A phenylalanine sits one residue from the C-terminus of the target, UPF0235 protein ENN38_01150 from Actinomycetota, and offers a large aromatic surface to a binder. The binder here was a 119-residue nanobody, numbered sequentially rather than by an antibody scheme. All structures and outcomes below came from a structural model, so they are plausible predictions that no experiment has verified.

Target sequence: MLDIKEHKSGIVLPIYVQIRSSRAGISEVAKDCLKIRVCSLAKEGKANRETVKILAKLFKVPKSKISILSGETARHKRILIQDVSKDYILMILEKYVFL

Starting nanobody: QVKLEESGGGLVQAGRSLRLSCAASEHLSSLLAMGWFRQAPGKERESVAVIYMRSGEISYADSVKGRFTISRDNAKKTLYLQMNSLKPEDTAVYYCAAHSISGDSSESWGQGTQVTVSS

Co-folded model of the target and the binder:
């Protein structure tokens, strides 16, 4: 189950970041996480900035409302997205199934 | 995980109608999306109609717009495809698919049902 958790200021989204990809974007709405591709060569720094940029564009929220709660140096990350509901996140993600 | 079983396929003359059914093993409200896909011999599988459960949006392939209608019966846990004004080019194996955020698998597919439209 994609484990989107309620948070007092928004939601927590589990993601998996595939680095060194030829193109950035959503790769899969998987059972346990949202899988995204980034072009960055490392799992931190530039990859984290790319991740936040992709999520901001996807969910139409400012980058300032997106933070990494855990996994800053790991491929598996927990992302806080402020001021959105779980239902909103799922409504956006449904368009990316059957890719 | 959700299990899907298609029925209602068969051989029909062009211009006639068929209704496909897809029985699901869980409530349709627990899914992100369901849809009908088809694969003709020698061709890639293509989307026919998709319903997105959160938004309620429905997407149809251009080739079936105005002729096909996707619908559901939540009480029966069943997705339908009403196929009117059938053409020989609609001949294919039709698959039901669902994307679930619960259970063991995110994406589930039925075994398919053959639809053959004779001229």
């Amino acid at each position: 189950m994609l484990d989107i958790k309620e948070h007092k200021s928004g939601i927590v989204l589990p993601i998996y970041v595939q680095i060194r990809s030829s193109r950035a974007g959503i790769s899969e709405v998987a059972k346990d996480c949202l899988k995204i591709r980034v072009c960055s060569l490392a799992k931190e720094g530039k990859a984290n900035r790319e991740t936040v940029k992709i999520l901001a564009k996807l969910f139409k929220v400012p980058k300032s409302k997106i933070s990494i709660l855990s996994g800053e140096t790991a491929r598996h990350k927990r992302i806080l997205i402020q001021d959105v509901s779980k239902d909103y996140i799922l409504m956006i993600l449904e368009k990316y199934v059957f890719l | 995980q959700v299990k899907l079983e298609e029925s209602g396929g068969g051989l029909v003359q062009a211009g006639r109608s068929l209704r496909l059914s897809c029985a699901a093993s869980e409530h349709l409200s627990s899914l992100l999306a369901m849809g009908w896909f088809r694969q003709a011999p020698g061709k890639e599988r293509e989307s026919v109609a998709v319903i997105y459960m959160r938004s309620g949006e429905i997407s149809y392939a251009d080739s079936v717009k105005g002729r096909f209608t996707i619908s559901r019966d939540n009480a029966k846990k069943t997705l339908y495809l009403q196929m009117n004004s059938l053409k020989p080019e609609d001949t294919a194996v039709y698959y039901c698919a669902a994307h679930s955020i619960s259970g063991d698998s995110s994406e589930s597919w039925g075994q398919g049902t053959q639809v053959t439209v004779s001229s």

That phenylalanine, the target's F98, lay against the nanobody's A33, F37, V50, A97, H99 and E107. CDR1 and CDR2 covered the preceding target helix, which carries D87, L90, M91, E94, K95 and V97, while CDR3 reached the target's strand residue V29 and loop residue K31. Each mutant was made from the best design so far, the incumbent, and compared with it. Mutations were always in the nanobody.

The first mutant combined I101S, G103L and D104M in CDR3. I101 and G103 had only grazed the target near its N-terminus, whereas D104 had made a salt bridge and a backbone hydrogen bond with the target's K31. All told, this variant was predicted to bind more weakly. L103 packed on the target's M1, but M104 hardly reached K31, and the nanobody's H99 lost its hydrogen bond to the target's V29. The loop may have shifted, though no single mutation could be blamed.

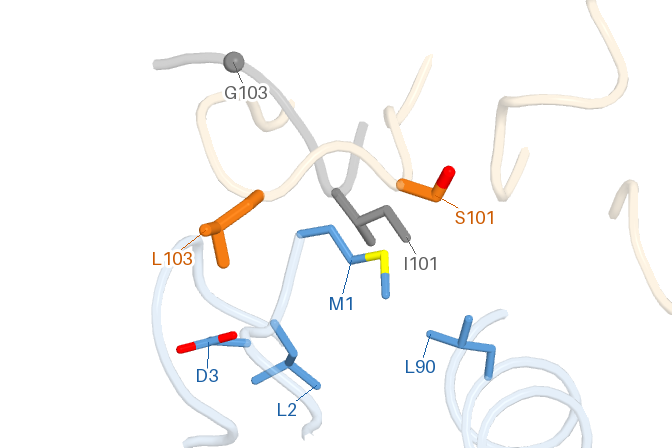
I101S and G103L near the target's M1, L2, D3 and L90, with old side chains gray, new ones orange and target residues blue. Here and below, any dashes link polar atoms that lie close in one sampled model; the text goes by what most predictions agree on, which may be fewer bonds.

Next came L32I, S55R and G103Q. In CDR1, L32 had packed on the target's L90, E94 and V97; in CDR2, S55 had hydrogen-bonded to E94 through both backbone and side chain; G103 had been marginal. The predicted effect on binding was severely detrimental. The model could not place the mutant reliably. Arginine may have been too bulky for the serine's place, but the other mutations could also have contributed.

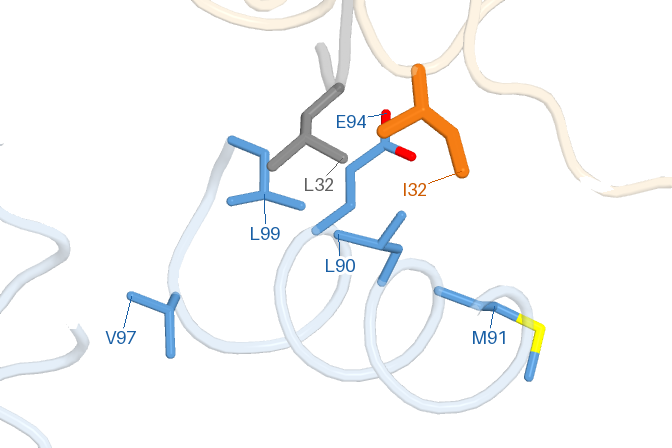
L32I beside the target's L90, E94 and V97.

I101T replaced a CDR3 isoleucine that had brushed the target's M1, L2 and L90. The binder with I101T roughly matched the incumbent in predicted binding. Threonine still skimmed M1, and such faint contacts had probably offered little to lose.

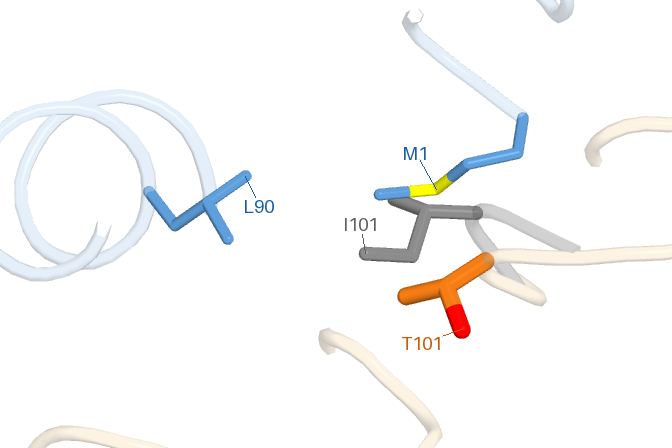
I101T near the target's M1 and L90.

H99Y was paired with D104E. H99 had packed on the target's V29, V97 and F98 and hydrogen-bonded to the V29 backbone, while D104 had held K31. Predicted binding stayed put. Y99 reproduced the histidine's contacts, and E104 kept the backbone bond to K31 without the salt bridge. The mutations may each have been neutral, or may have offset one another.

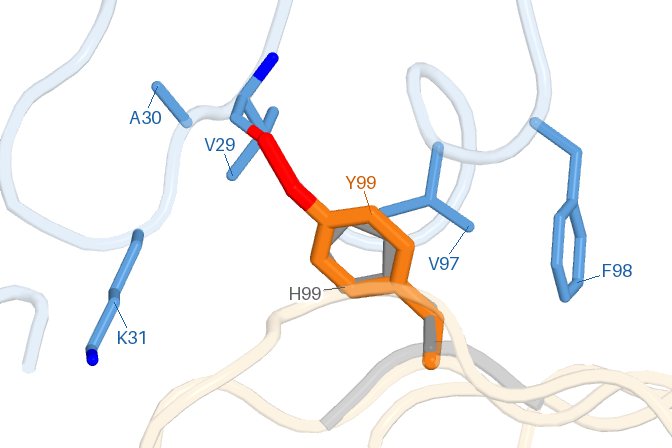
H99Y among the target's V29, K31, V97 and F98.

M34G removed a CDR1 side chain at a position only fleetingly in touch with the target's F98. Overall, the variant was modelled to bind no differently. Glycine remained just as peripheral. This position usually faces a nanobody's core, so the result said little about whether the fold would stay stable.

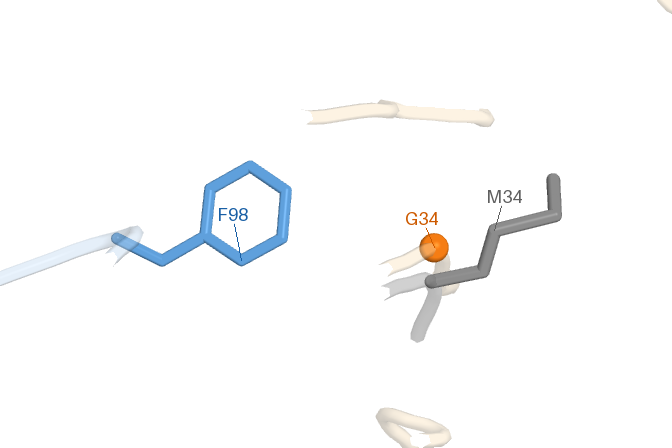
M34G near the target's F98.

V50Q and R54H both altered CDR2. V50 had packed on the target's F98. R54 had formed a salt bridge with D87, lain along L90, M91 and E94, and bonded to E94 through its backbone. The computed effect on binding was detrimental. No dependable pose emerged. A polar amide beside F98, or a short ring replacing a long chain on the helix, could have been responsible.

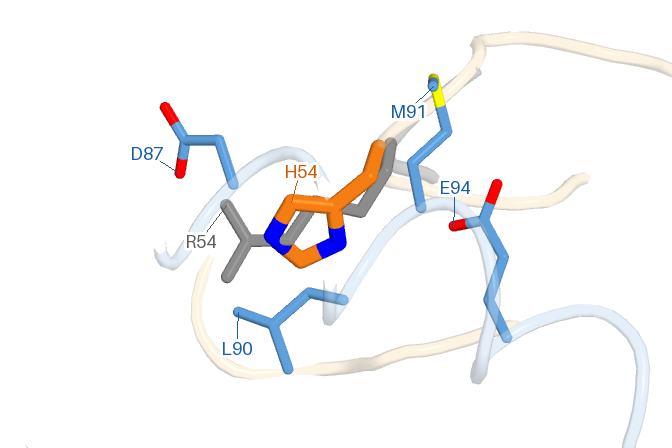
R54H beside the target's D87, L90, M91 and E94.

M53Y and G103P changed residues at the fringe of the interface, M53 near the target's E94 and G103 near its M1 and K31. This binder was predicted to underperform the incumbent. Its placement was uncertain, and the slight original contacts did not explain the loss. Proline may have restricted CDR3, or tyrosine may have crowded CDR2.

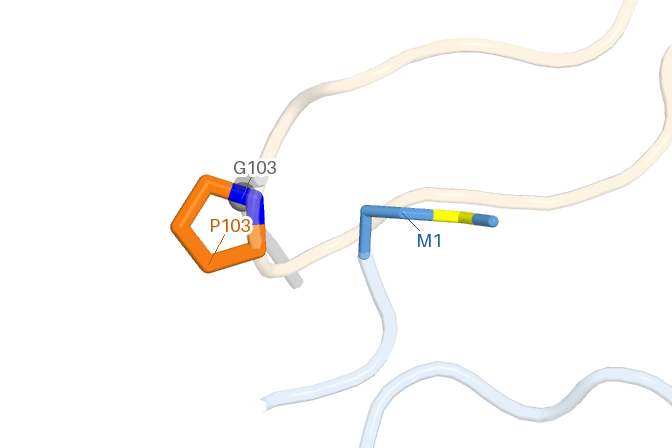
G103P near the target's M1.

L32V shortened the leucine that had rested on the target's L90, E94 and V97. Modelled binding stayed about where it was. Valine packed only on E94, and the nanobody's R54 stopped packing on that glutamate. The leucine's extra reach was apparently dispensable.

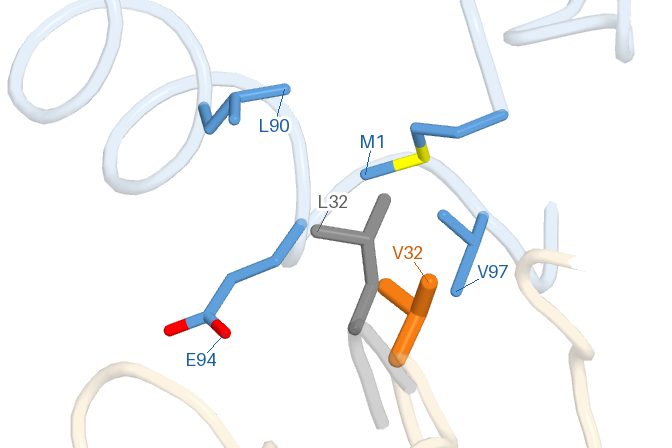
L32V facing the target's L90, E94 and V97.

R54K exchanged the arginine that had run along the target helix and paired with D87. On balance, the variant was expected to bind no differently. Lysine retained the salt bridge, the packing on L90 and M91 and the backbone bond to E94. Another long, flexible side chain could evidently do much the same job.

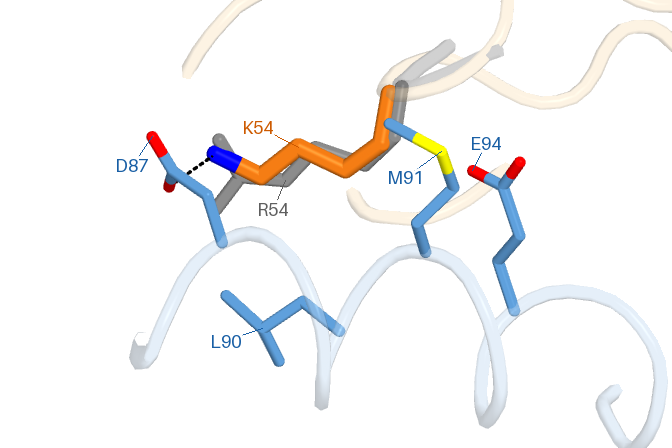
R54K alongside the target's D87, L90, M91 and E94.

H99L and I101L came together in CDR3. H99 had linked the target's V29 backbone to the patch formed by V97 and F98, while I101 had made only glancing contacts. The effect on predicted binding was strongly unfavorable. The model found no convincing arrangement. Leucine lacks both the flat ring and the hydrogen-bonding group shared by histidine and tyrosine, which made H99L the likelier cause, although it was not tested alone.

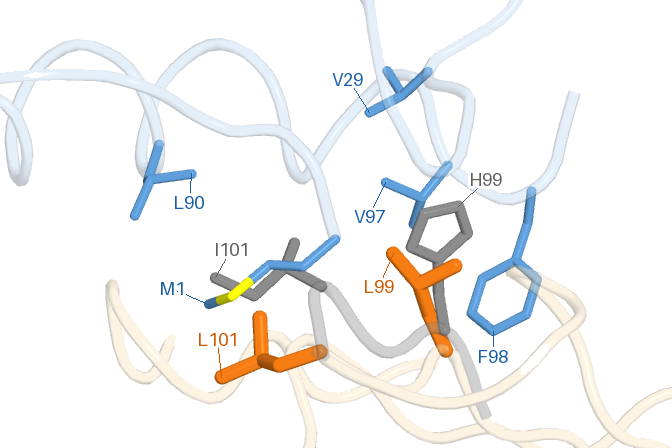
H99L and I101L near the target's M1, V29, L90, V97 and F98.

D104N and S106L both concerned the target's K31, which D104 had bonded to and S106 had packed against. The double mutant was about level with the incumbent in modelled binding. N104 scarcely met K31, L106 had no lasting contact, and the nanobody's H99 lost its bond to the target's V29. The K31 salt bridge thus seemed expendable, as exposed ion pairs often are when water competes for them.

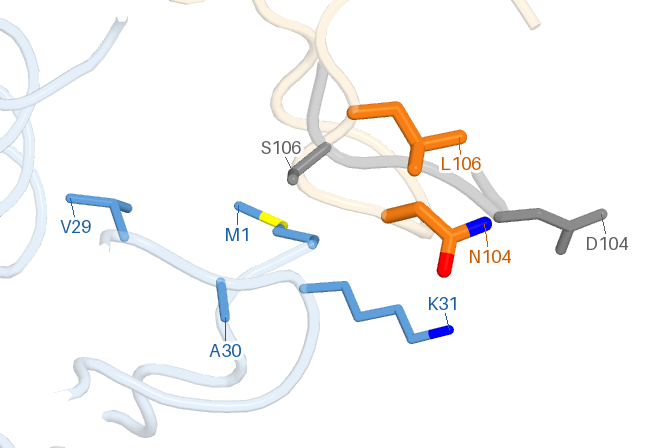
D104N and S106L near the target's V29, A30 and K31.

L32K and Y52H altered residues that had both lain on the target's E94, with L32 also touching L90 and V97, and Y52 touching K95. Predicted binding went down sharply. The complex could not be modelled with confidence. A charge beside hydrophobic residues may have been costly, as may a smaller ring over the carbon chains of E94 and K95.

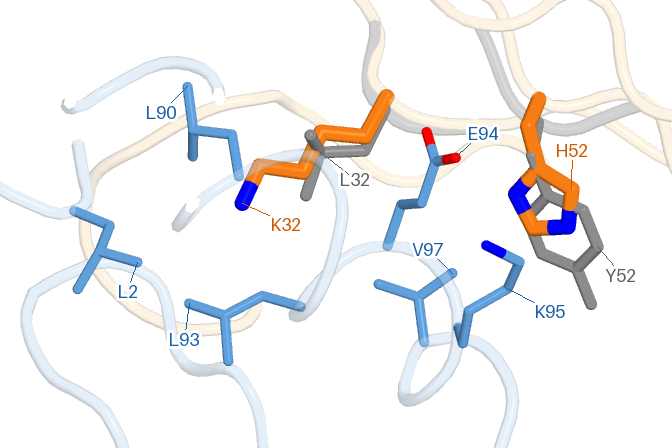
L32K and Y52H, laid onto the earlier design's pose, near the target's L90, E94, K95 and V97.

S55N enlarged the serine whose backbone and hydroxyl had both bonded to the target's E94. In sum, the variant was predicted to bind more weakly. Asparagine kept a side-chain hydrogen bond but lost the backbone one. This suggested that a small residue let the CDR2 main chain approach the glutamate closely.

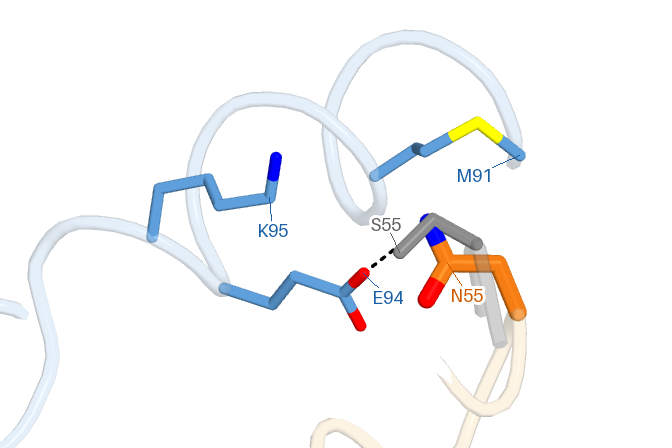
S55N beside the target's M91, E94 and K95.

E57D, I101L and E107Y followed. E57 in CDR2 had formed a salt bridge with the target's K95, I101 had been peripheral, and E107 in CDR3 had packed on F98. Their joint effect on predicted binding was favorable, and this mutant became the incumbent. D57 kept the salt bridge and added packing on K95, while L101 remained peripheral. Y107 covered the target's V97 and F98 and bonded to the V97 backbone, as the nanobody's H99 lost its packing on F98. Either closer fit could have helped, but the credit belonged to the set.

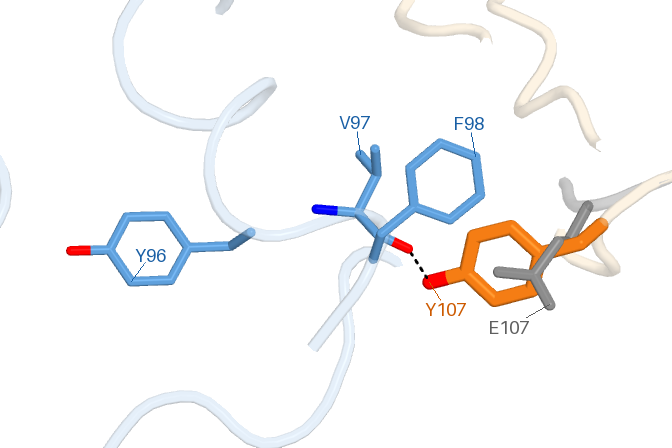
E107Y beside the target's Y96, V97 and F98.

S55N was then made in this new background, where S55 still bonded to the target's E94 through backbone and side chain. The binder fell far below the incumbent in predicted binding. This time no trustworthy pose was found. Because the mutation stood alone in both backgrounds, the evidence favoring serine was unusually direct.

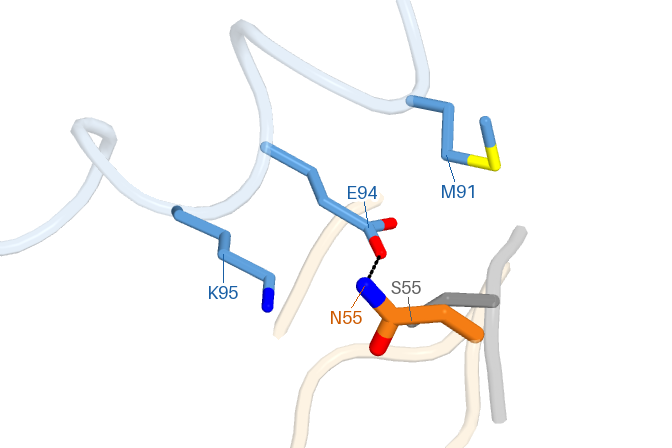
S55N in the updated nanobody, near the target's M91, E94 and K95.

R54M was combined with Y107K. In the incumbent, R54 had paired with the target's D87, packed on L90 and made its backbone bond to E94, while Y107 had covered V97 and F98. Predicted binding went up, and both mutations were carried forward. M54 gave up the salt bridge but packed along D87, L90, M91 and E94, keeping the backbone bond. K107 only skirted the target's V97, F98 and L99. Methionine's nonpolar chain plausibly suited the helix surface, though its contribution was not isolated.

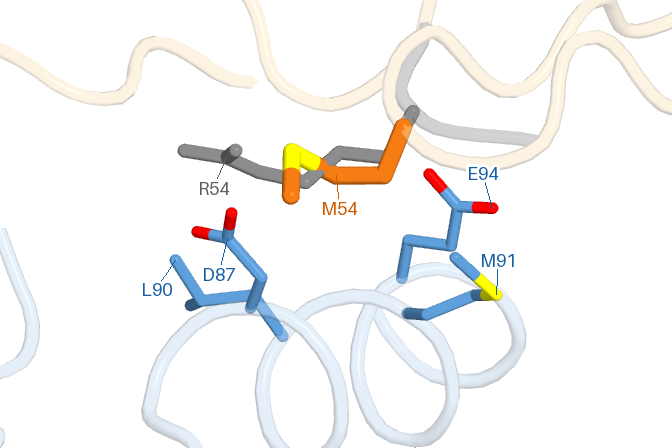
R54M along the target's D87, L90, M91 and E94.

H99Y was now made alone, at a point when H99 packed only on the target's V97. All told, the variant was computed to bind more strongly, and it became the incumbent. Y99 packed on V97 and F98 and hydrogen-bonded to the V29 backbone, although the nanobody's L32 slipped off V97. Tyrosine probably helped by recovering contacts that histidine had lost. Earlier, alongside D104E, it had merely duplicated existing ones.

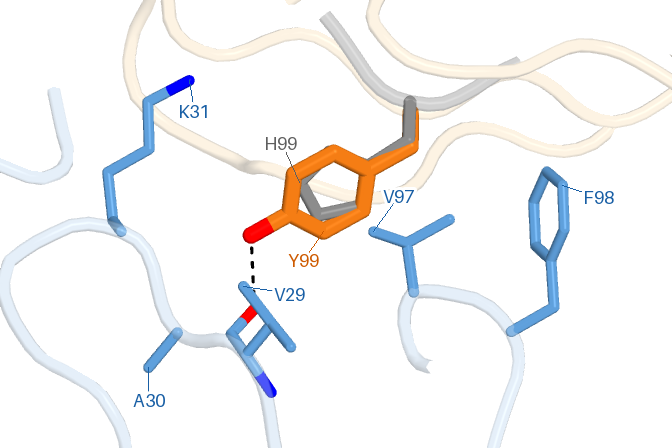
H99Y in the updated nanobody, among the target's V29, V97 and F98.

D104E and K107Y changed residues that were by then loosely engaged, D104 with the target's K31 and K107 with its V97, F98 and L99. The modelled effect on binding was neutral. E104 stayed marginal, while Y107 packed on V97 and F98 and bonded to the backbones of V29 and V97. These added contacts brought no evident gain, perhaps because the nanobody's Y99 already served that patch.

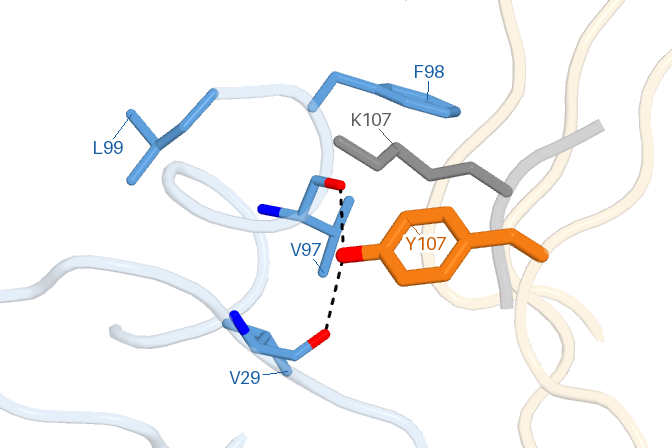
K107Y near the target's V29, V97, F98 and L99.

S105I replaced a CDR3 serine that had just grazed the target's K31. The binder with S105I was predicted to match the incumbent, more or less. Isoleucine made no persistent contact, so its hydrophobic surface presumably had nothing to pack against.

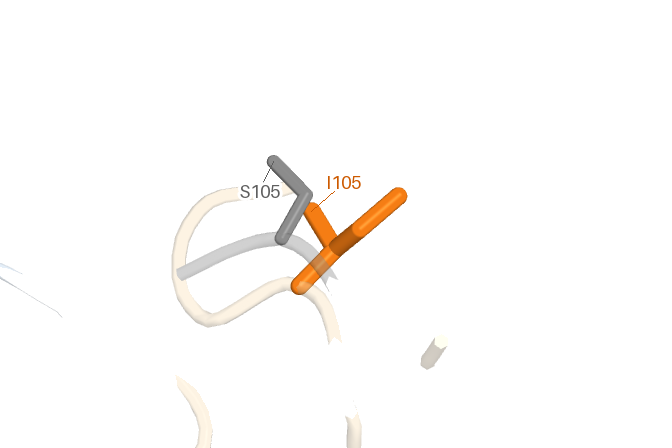
S105I, with no target residue close enough to be drawn.

The best design overall carried R54M, E57D, H99Y, I101L and E107K. It was predicted to bind far better than the starting nanobody, with moderate confidence in the modelled interface.

Final nanobody: QVKLEESGGGLVQAGRSLRLSCAASEHLSSLLAMGWFRQAPGKERESVAVIYMMSGDISYADSVKGRFTISRDNAKKTLYLQMNSLKPEDTAVYYCAAYSLSGDSSKSWGQGTQVTVSS

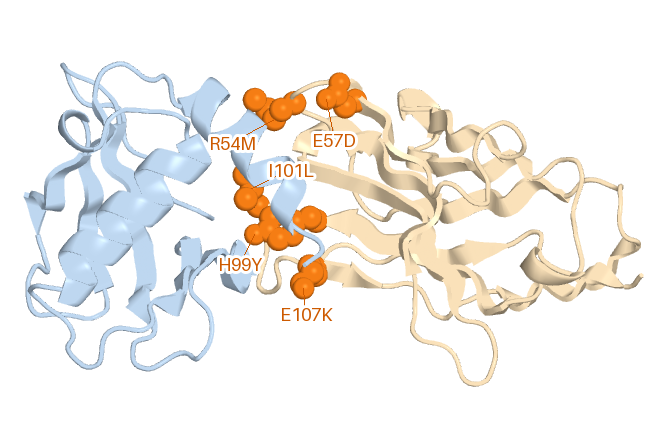
The final complex, with the target pale blue, the nanobody pale orange and side chains that differ from the start shown as orange spheres.

The predictions favored a binder that enclosed the target's F98 and lay closely along the preceding helix. Around F98, that meant nonpolar residues at nanobody positions 33, 37, 50 and 97, although these were retained rather than individually tested. Position 99 favored a ring able to hydrogen-bond, with tyrosine ultimately preferred for joining the target's V97 and F98 to its V29 backbone.

Along the helix, the target's E94 was the hub, receiving backbone hydrogen bonds from nanobody residues 53 to 55 and packing from L32 and Y52. The predictions favored serine at 55, a long flexible chain such as methionine at 54, leucine or valine at 32, and an acid at 57 facing the target's K95. Salt bridges to the target's D87 and K31 appeared optional, and nanobody positions 101 and 104 to 107 accepted varied side chains.

The clearest thing to avoid was enlarging S55 to asparagine. Leucine at 99, lysine at 32, glutamine at 50, histidine at 52 or 54, and replacements for G103 also warranted caution, though each appeared only alongside other mutations in designs predicted to bind more weakly.